The target was TsaE, a tRNA threonylcarbamoyladenosine biosynthesis protein from Leptospira.

Target sequence: MIKNFVSVPLGKIKPILSALNQNIDNLLSEKKFPCILFSGDLGAGKTTFIRKWMDSRDSGELVNSPTFALHNLYDLNDIPVHHFDLYRIKDISELFELGFDEIWGKEGISLIEWWEIAESMLPKEGRLYLNIEHDTLETRNYTLETSA

Starting minibinder: QLKIDSPNLKVRLTMYIVAGGARDKDGNLKPNGYFHMDITINGKSVKQIFKLTDSQVEAMRKLVEETKAAGSDQKKLISVYRRIVDVLEQ

A model of the two together, with the target as the first chain:
């Protein structure tokens, strides 16, 4: 299934958050642990979207940490939430050494930026693809795709 | 950025560097690796892993030592955390 959100102002992403959360909650109800796979150029707004999404799951103040972390683990409303940014990963062997294959598809919710190097490690079920593309300086296009 | 000048702010830091996460072109383990930080501020926690660049390694080793030396001194812990963020954002 594919949902498109065209010319969305940067501050008006609630419809995308709602659609994403419905898919996440459906997967969790089936005892599947979602991997949300983010695509889009540097500066398209992936990290900002992820933080707004975390606010939608738990309205408490998050620890403000550097956005360049390889892996962040939060407890949001008693659900482990993993945020990965694989931009600096050069070899898939690093991901196995870090044990990320023991997380993806096996616990919590995983939000993964720059996921493509990890494709072969990712579970085939429970993938949600979120593409963020520039439209204008103040708008973005979003595409949410679920794997069949 | 988190504002850290509240007088009732409580900070806990646990951190270490894991050597040998990546190999250079000759197959040798790099002297730097992954920097692990578990930070709790006012009861909210995040556990983090960073891949350090070569330029970040020595500064981070010093900050790990300062964190150990700070113990439970909240002003020192907040100061070390701000400097960790500065190094990681370079």
């Amino acid at each position: 299934m594919i949902k498109n959100f065209v010319s969305v102002p940067l501050g008006k992403i609630k419809p995308i958050l709602s659609a994403l959360n419905q898919n996440i909650d459906n997967l969790l109800s089936e005892k599947k642990f979602p991997c949300i796979l983010f695509s889009g150029d540097l500066g398209a707004g992936k990290t900002t979207f992820i933080r707004k999404w975390m606010d939608s799951r738990d309205s408490g103040e998050l620890v403000n940490s550097p956005t360049f972390a390889l892996h962040n683990l939060y407890d949001l409303n008693d659900i482990p939430v993993h945020h990965f940014d694989l931009y600096r990963i050069k070899d898939i062997s690093e991901l196995f050494e870090l044990g990320f294959d023991e997380i993806w598809g096996k616990e919590g919710i995983s939000l993964i930026e720059w996921w493509e190097i990890a494709e072969s490690m990712l579970p085939k079920e429970g993938r949600l693809y979120l593409n963020i593309e520039h439209d204008t300086l103040e708008t973005r296009n979003y595409t949410l795709e679920t794997s069949a | 950025q988190l504002k850290i000048d509240s007088p009732n702010l409580k900070v806990r830091l646990t951190m270490y560097i894991v050597a040998g996460g990546a190999r250079d072109k000759d197959g040798n383990l790099k002297p730097n690796g992954y920097f692990h930080m578990d930070i709790t501020i006012n009861g909210k926690s995040v556990k983090q892993i960073f891949k350090l660049t070569d330029s970040q390694v020595e500064a981070m080793r010093k900050l790990v030592e300062e964190t150990k030396a700070a113990g439970s001194d909240q002003k020192k812990l907040i100061s070390v955390y701000r400097r960790i963020v500065d190094v990681l954002e370079q």

All structures and effects on binding described here were predicted by computation, and none was measured.

## Mutant 1: S45R/Y81F

S45R/Y81F was predicted to destabilize the complex, so the starting design remained the baseline. On the binder's third strand, arginine 45 only grazed the target, as serine had. On the second helix, Y81 had hydrogen-bonded to the backbone of target N64, whereas phenylalanine, lacking the hydroxyl, held no steady contact. Binder V46 and V85 also lost packing against target V63 and P66, respectively. The missing hydroxyl was a plausible cause, though it was not tested alone.

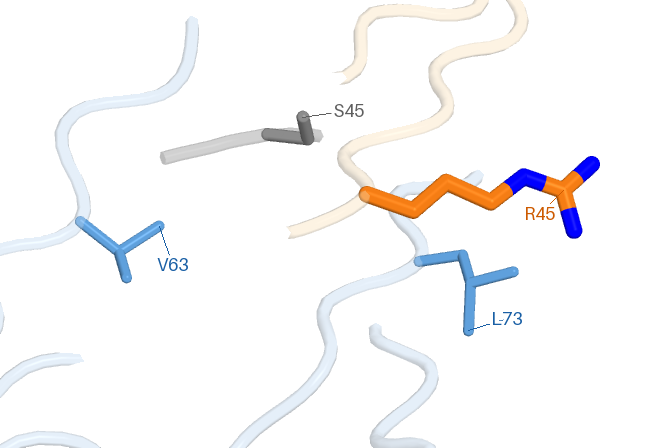
S45R beside target V63 and L73, with the old side chain in gray, the new one in orange and target residues in blue. Here and below, any dashes link polar atoms that lie close in one sampled model; a bond that most other predictions lack is treated as absent in the text.

## Mutant 2: K44R/V46I

K44R/V46I was computed to be roughly neutral and was not kept. Both edits lay on the third strand. K44 had only brushed the target, while arginine formed a salt bridge with target D58, packed on G60 and hydrogen-bonded to the E61 backbone. Isoleucine 46 kept valine's packing on target V63, N72 and Y74 and added S65. The extra contacts brought no clear net gain.

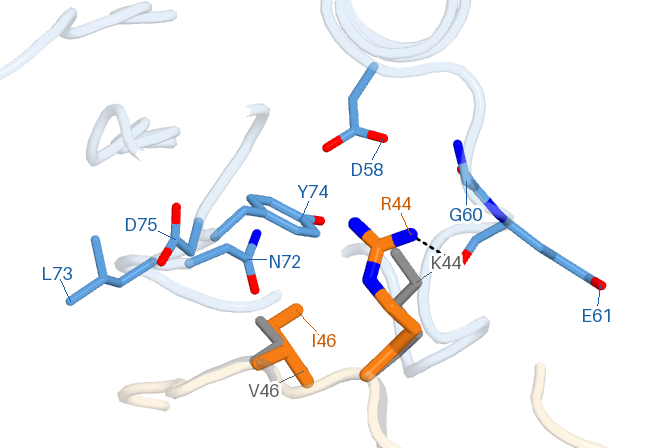
V46I and K44R with target D58, G60, E61 and N72 through D75.

## Mutant 3: Y34F/E89F

Y34F/E89F was expected to hurt badly. On the second strand, phenylalanine 34 preserved tyrosine's packing on target L70 and L98 but could not hydrogen-bond to E94. On the second helix, F89 lay against target F68, as glutamate had. Binder V46 and V85 again lost packing on target V63 and P66. Removing a polar partner from beside a target carboxylate may have contributed.

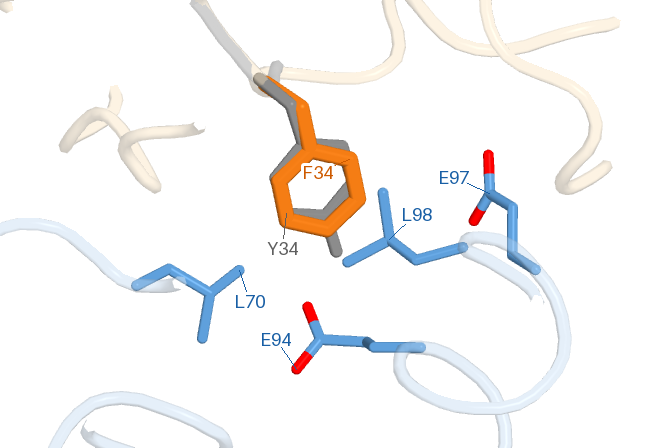
Y34F with target L70, E94, E97 and L98.

## Mutant 4: Q1W/F50M

By the model, Q1W/F50M was far less likely to bind, and it could not be placed reliably on the target. In the baseline, the backbone of terminal Q1 hydrogen-bonded to target N64, and F50 on the third strand packed against target P66, F68 and A69. Flexible methionine may have been a poor substitute for a flat ring there, although the bulky tryptophan could also have interfered.

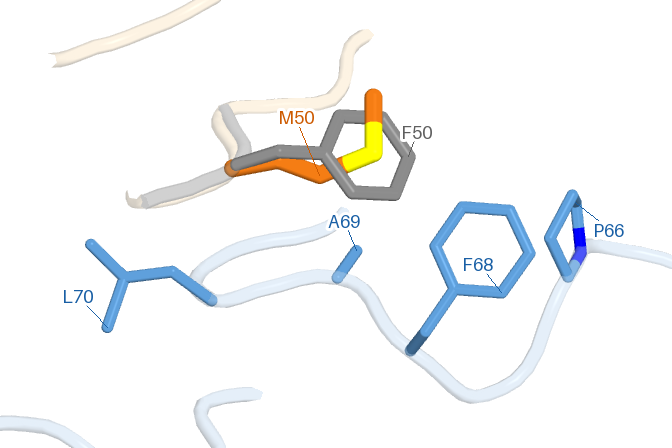
F50M with target P66, F68, A69 and L70.

## Mutant 5: K44F/Y81W

K44F/Y81W was markedly inferior by the score. Phenylalanine 44 packed on target L62, replacing lysine's glancing contacts with E61 and V63. Tryptophan 81 lost tyrosine's hydrogen bond to the target N64 backbone and found no steady partner. Together with mutant 1, this suggested that an aromatic ring alone was not enough at position 81.

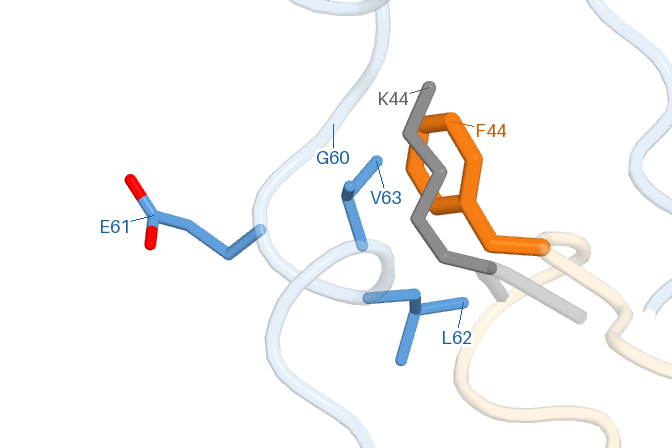
K44F with target G60, E61, L62 and V63.

## Mutant 6: G33H/D73E

G33H/D73E was computed to be favorable and became the baseline. Neither position 33 on the second strand nor position 73 in a binder loop touched the target steadily, before or after. Elsewhere, binder G21 gained a backbone hydrogen bond to target E97, and binder E89 left target F68. The effect was presumably indirect, perhaps because replacing glycine stiffened the strand.

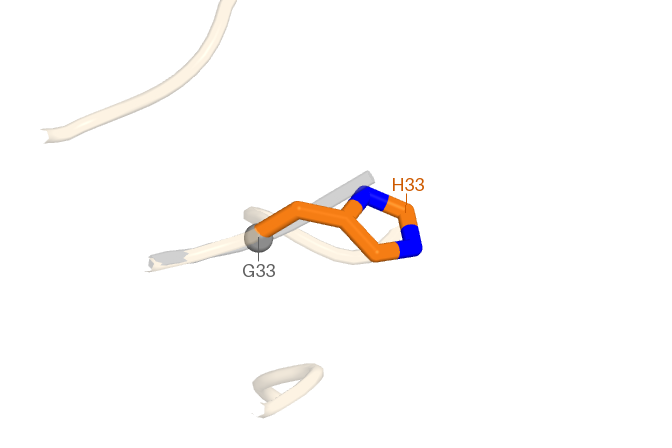
G33H, with no target residue near enough to draw.

## Mutant 7: D5T/G21K/K44R/T67N

D5T/G21K/K44R/T67N was predicted to stabilize the complex, and all four edits joined the baseline. R44 again turned a marginal contact into a salt bridge with target D58, packing on G60 and a hydrogen bond to the E61 backbone. Loop residue 21 kept its backbone bond to target E97. Positions 5, in a loop, and 67, in the first helix, stayed off the interface, and binder V85 lost target P66. Arginine's long reach and multiple donors suited this acidic loop, but given mutant 2, it could not take sole credit.

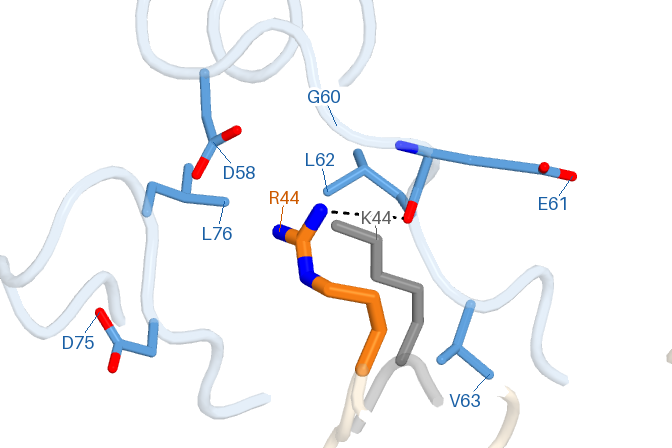
K44R with target D58, G60 through V63, D75 and L76.

## Mutant 8: F35L/A70V

F35L/A70V was expected to hurt and was dropped. Neither position 35 on the second strand nor position 70 on the first helix made steady target contact in either form. Nevertheless, binder R44 lost its packing on target G60, and binder Q48 its hydrogen bond to target S65. Altered packing within the binder may have shifted the third strand.

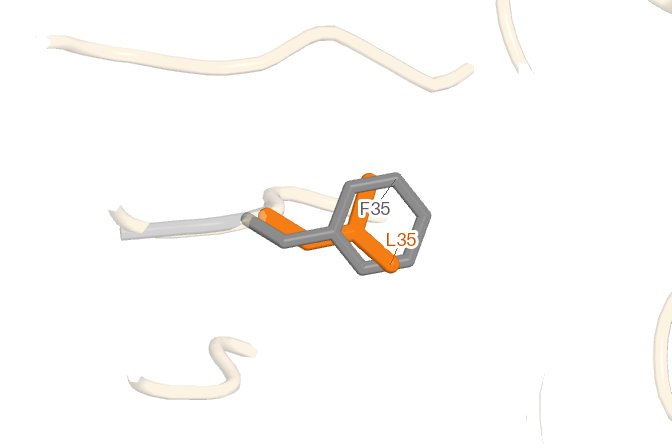
F35L, with no target residue within drawing range.

## Mutant 9: R44Y/Q48E

R44Y/Q48E was predicted to destabilize the complex severely, and no trustworthy binding geometry emerged. Tyrosine could not reproduce R44's salt bridge with target D58. Q48, on the third strand, had hydrogen-bonded to target S65 and N72. Glutamate has a similar shape but carries a charge and lacks the amide's hydrogen-bond donor, so either edit could have disrupted a polar anchor.

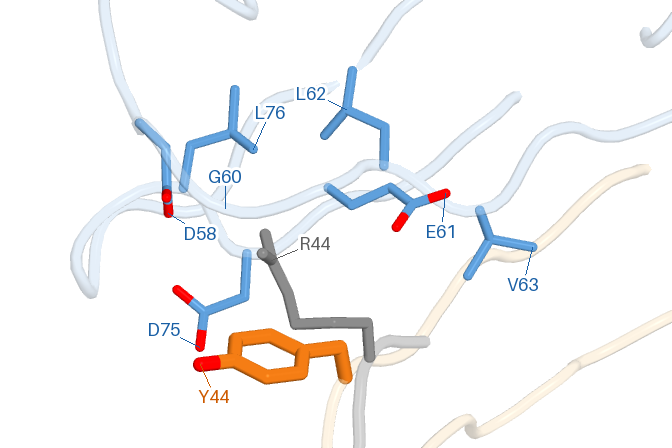
R44Y laid onto the earlier design's pose, near target D58, G60, E61 and L62.

## Mutant 10: Q1A/Y34F/Q48R/K51Q

Q1A/Y34F/Q48R/K51Q was computed to be highly unfavorable, and its placement was uncertain. In the baseline, Q1's backbone bonded to target N64, Y34 to target E94, and Q48 to target S65 and N72. K51, on the third strand, formed a salt bridge with target E94 and both packed on and hydrogen-bonded to R88. The edits removed the hydroxyl and the charge facing E94 and put a longer, charged residue at 48, but their effects could not be separated.

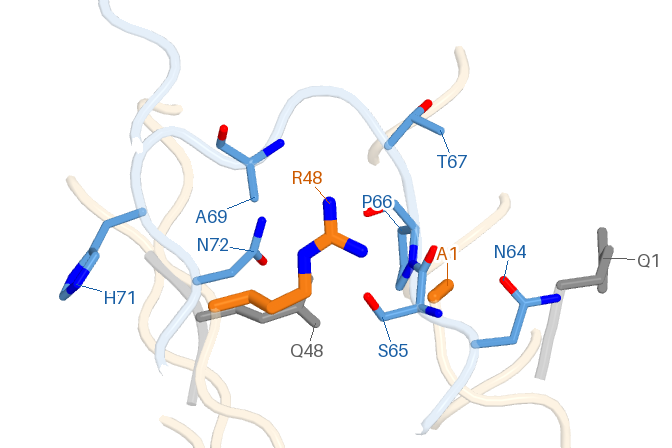
Q48R and Q1A laid onto the earlier design's pose, near target N64, S65, P66 and N72.

## Mutant 11: L2I/P31S

L2I/P31S was superior by the score and was carried forward as the baseline. Near the binder's N terminus, L2 had only skimmed target N64. Isoleucine packed on target E61 and paired its backbone with L62 and N64, possibly because β-branched residues favor an extended chain. Loop position 31 stayed off the interface. Binder Q1 gained a hydrogen bond to target N64, binder M37 reached target P66, and binder Y34 packed on target E97 while giving up its bond to E94.

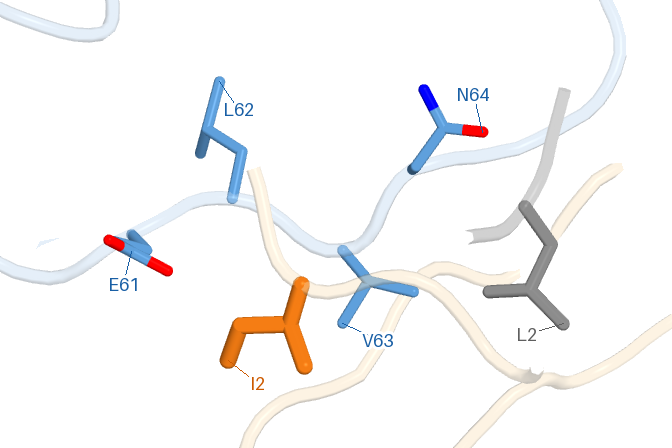
L2I with target E61 through N64, the old binder laid onto the new pose.

## Mutant 12: N32F/R44M

The model rated N32F/R44M much less likely to bind. In a binder loop, phenylalanine 32 packed on target E94, which asparagine had hardly reached. Methionine 44 rested on target L62 in place of arginine's contacts with D58, G60 and E61. Binder Q1 also lost target N64, and I2 its packing on target E61. New nonpolar contacts apparently did not repay these losses.

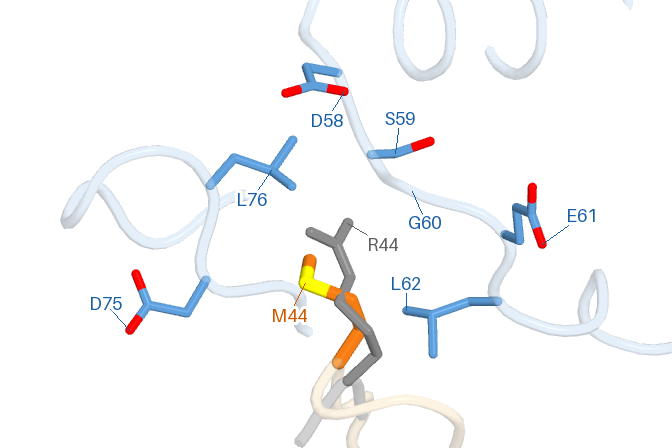
R44M with target D58 through L62, D75 and L76.

## Mutant 13: I2R/A22K/S31Y/I39Q

I2R/A22K/S31Y/I39Q was computed to be unfavorable. Arginine 2 lost isoleucine's packing and backbone pairing, and binder Q1 and K3 came away from target N64. In a loop, lysine 22 lacked alanine's backbone bond to target E97, while position 31 still touched nothing steadily. On the second strand, glutamine 39 kept isoleucine's contact with target V63 but not S65. The released N terminus was one likely contributor.

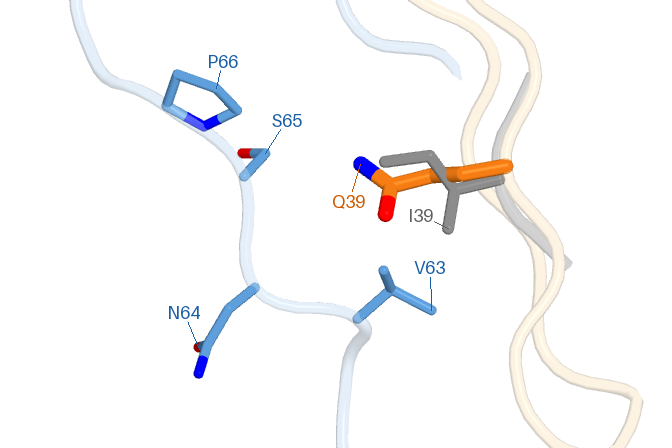
I39Q with target V63, N64, S65 and P66.

## Mutant 14: M37L/R44E

M37L/R44E was inferior by the score. On the second strand, the shorter leucine 37 lost methionine's contact with target P66. Glutamate 44 gave up the salt bridge with target D58 but packed on G60 and L62 and hydrogen-bonded to the E61 and L62 backbones. Binder Q1 lost target N64. The retained backbone bonding may explain why this charge reversal fared less badly than mutant 12.

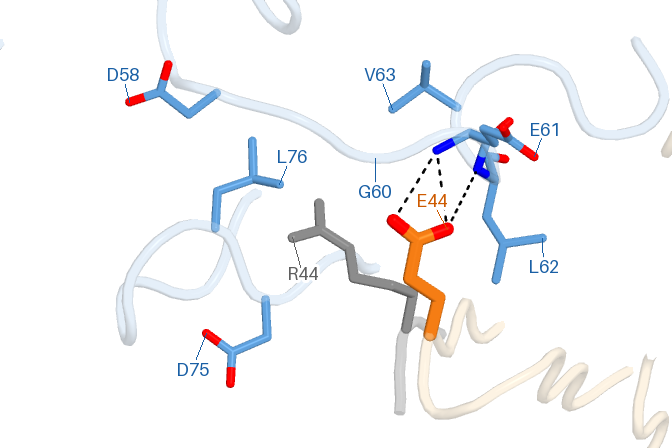
R44E with target D58, G60 through V63, D75 and L76.

## Mutant 15: K3R/I39F/R44Q/I49L

K3R/I39F/R44Q/I49L was expected to hurt substantially. Arginine 3 lost lysine's packing on target N64, phenylalanine 39 lost target V63 and S65, and glutamine 44 traded arginine's contacts for packing on target L62. On the third strand, leucine 49 kept its backbone pairing with target L70 and H71 and extended its packing to L70, L98 and F100. That hydrophobic gain seemed to be outweighed by losses along the target's D58–S65 stretch, where binder Q1 and I2 also loosened.

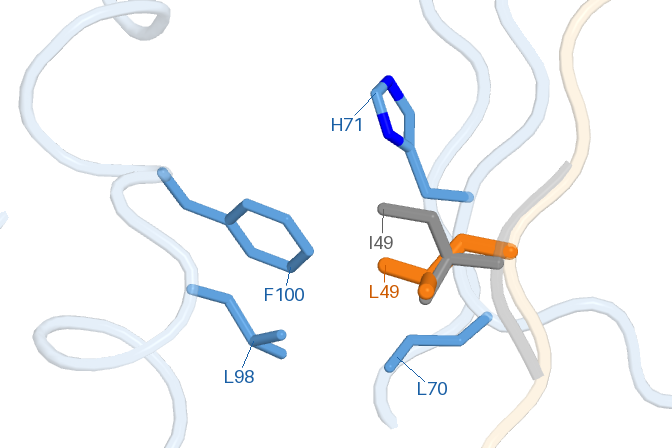
I49L with target L70, H71, L98 and F100.

## Mutant 16: Q48Y/K51E

Q48Y/K51E was predicted to destabilize the complex strongly, and the model found no dependable arrangement. Q48 had hydrogen-bonded to target S65, N72 and the P66 backbone, a network that a large ring would probably not fit. Glutamate 51 put a negative charge where lysine had paired with target E94, inviting repulsion. Neither edit was tested alone.

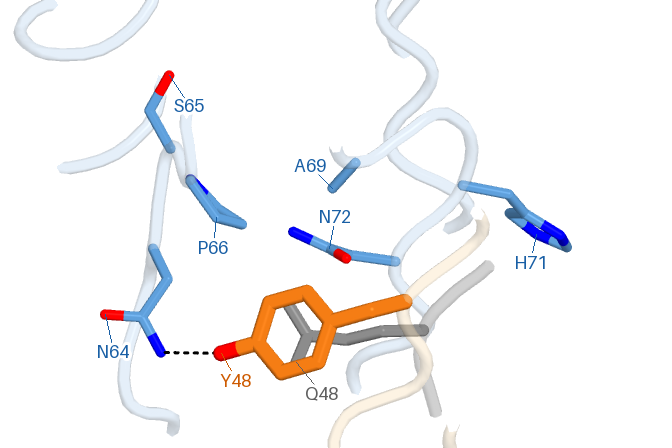
Q48Y with target N64, S65, P66, A69, H71 and N72.

## Mutant 17: K30G/L88A

K30G/L88A was computed to be very unfavorable. K30, in a binder loop, had formed salt bridges with target D91 and E94 and a hydrogen bond with S93, none of which glycine kept. On the second helix, alanine 88 still touched target P66, with less nonpolar surface than leucine offered. Binder Q1 and K3 also lost target N64. Both weaker charge pairing and thinner packing were plausible causes.

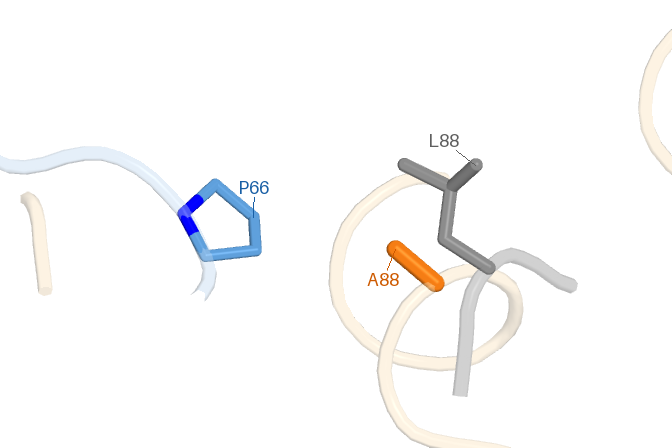
L88A with target P66.

## Mutant 18: I2Y/R23S

By the model, I2Y/R23S was less likely to bind. Tyrosine 2 lost the packing on target E61 and the pairing with L62 and N64, and binder Q1 and K3 again let go of target N64. Loop position 23 went from no steady contact to faint ones with target D91 and S93. As in mutant 13, a larger residue at position 2 appeared to unseat the terminus.

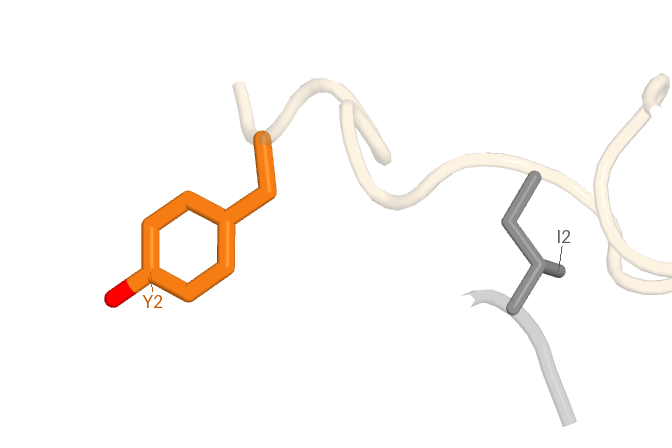
I2Y, with the old binder laid onto the new pose and no target residue close enough to draw.

## The final design

Mutant 11 was the best overall, carrying L2I/D5T/G21K/P31S/G33H/K44R/T67N/D73E. Its interface was modelled with confidence, and it was far superior to the start by the score.

Final sequence: QIKITSPNLKVRLTMYIVAGKARDKDGNLKSNHYFHMDITINGRSVKQIFKLTDSQVEAMRKLVEENKAAGSEQKKLISVYRRIVDVLEQ

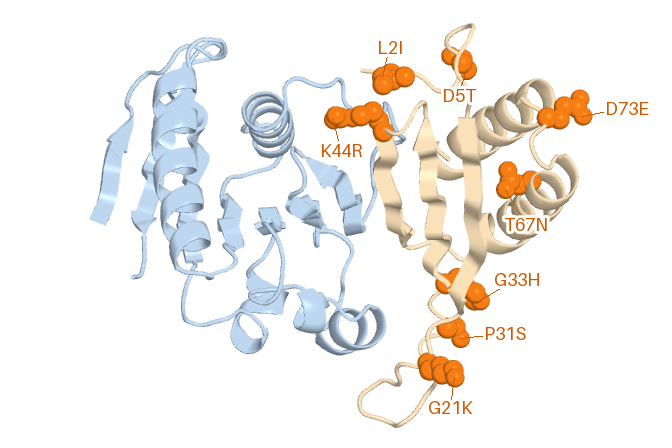
The final complex, with the target in pale blue, the binder in pale orange and the side chains that differ from the start as orange spheres.

## What the target wants

The predictions favored a binder strand whose backbone paired with target L70, H71 and L73 through K47 and I49. Along it, they favored glutamine at 48 for target S65, P66 and N72, and phenylalanine at 50 for target P66, F68 and A69. Binder I39, I41 and V46 covered target V63, while M37, Y81 and L88 covered target P66. Isoleucine at 2 accompanied further backbone pairing with target L62 and N64.

Acidic target residues flanked this center, and the predictions favored positive partners for them: R44 for target D58, K30 for target D91 and E94, and K51 for target E94. Tyrosine was preferred at 34, where it packed on target L70 and L98 and ultimately hydrogen-bonded to E97.

Changes to avoid, by the model, included replacing those basic residues or Q48, swapping either Y34 or Y81 for another aromatic, and enlarging residue 2. Every mutant combined edits, so these preferences were inferences rather than isolated effects.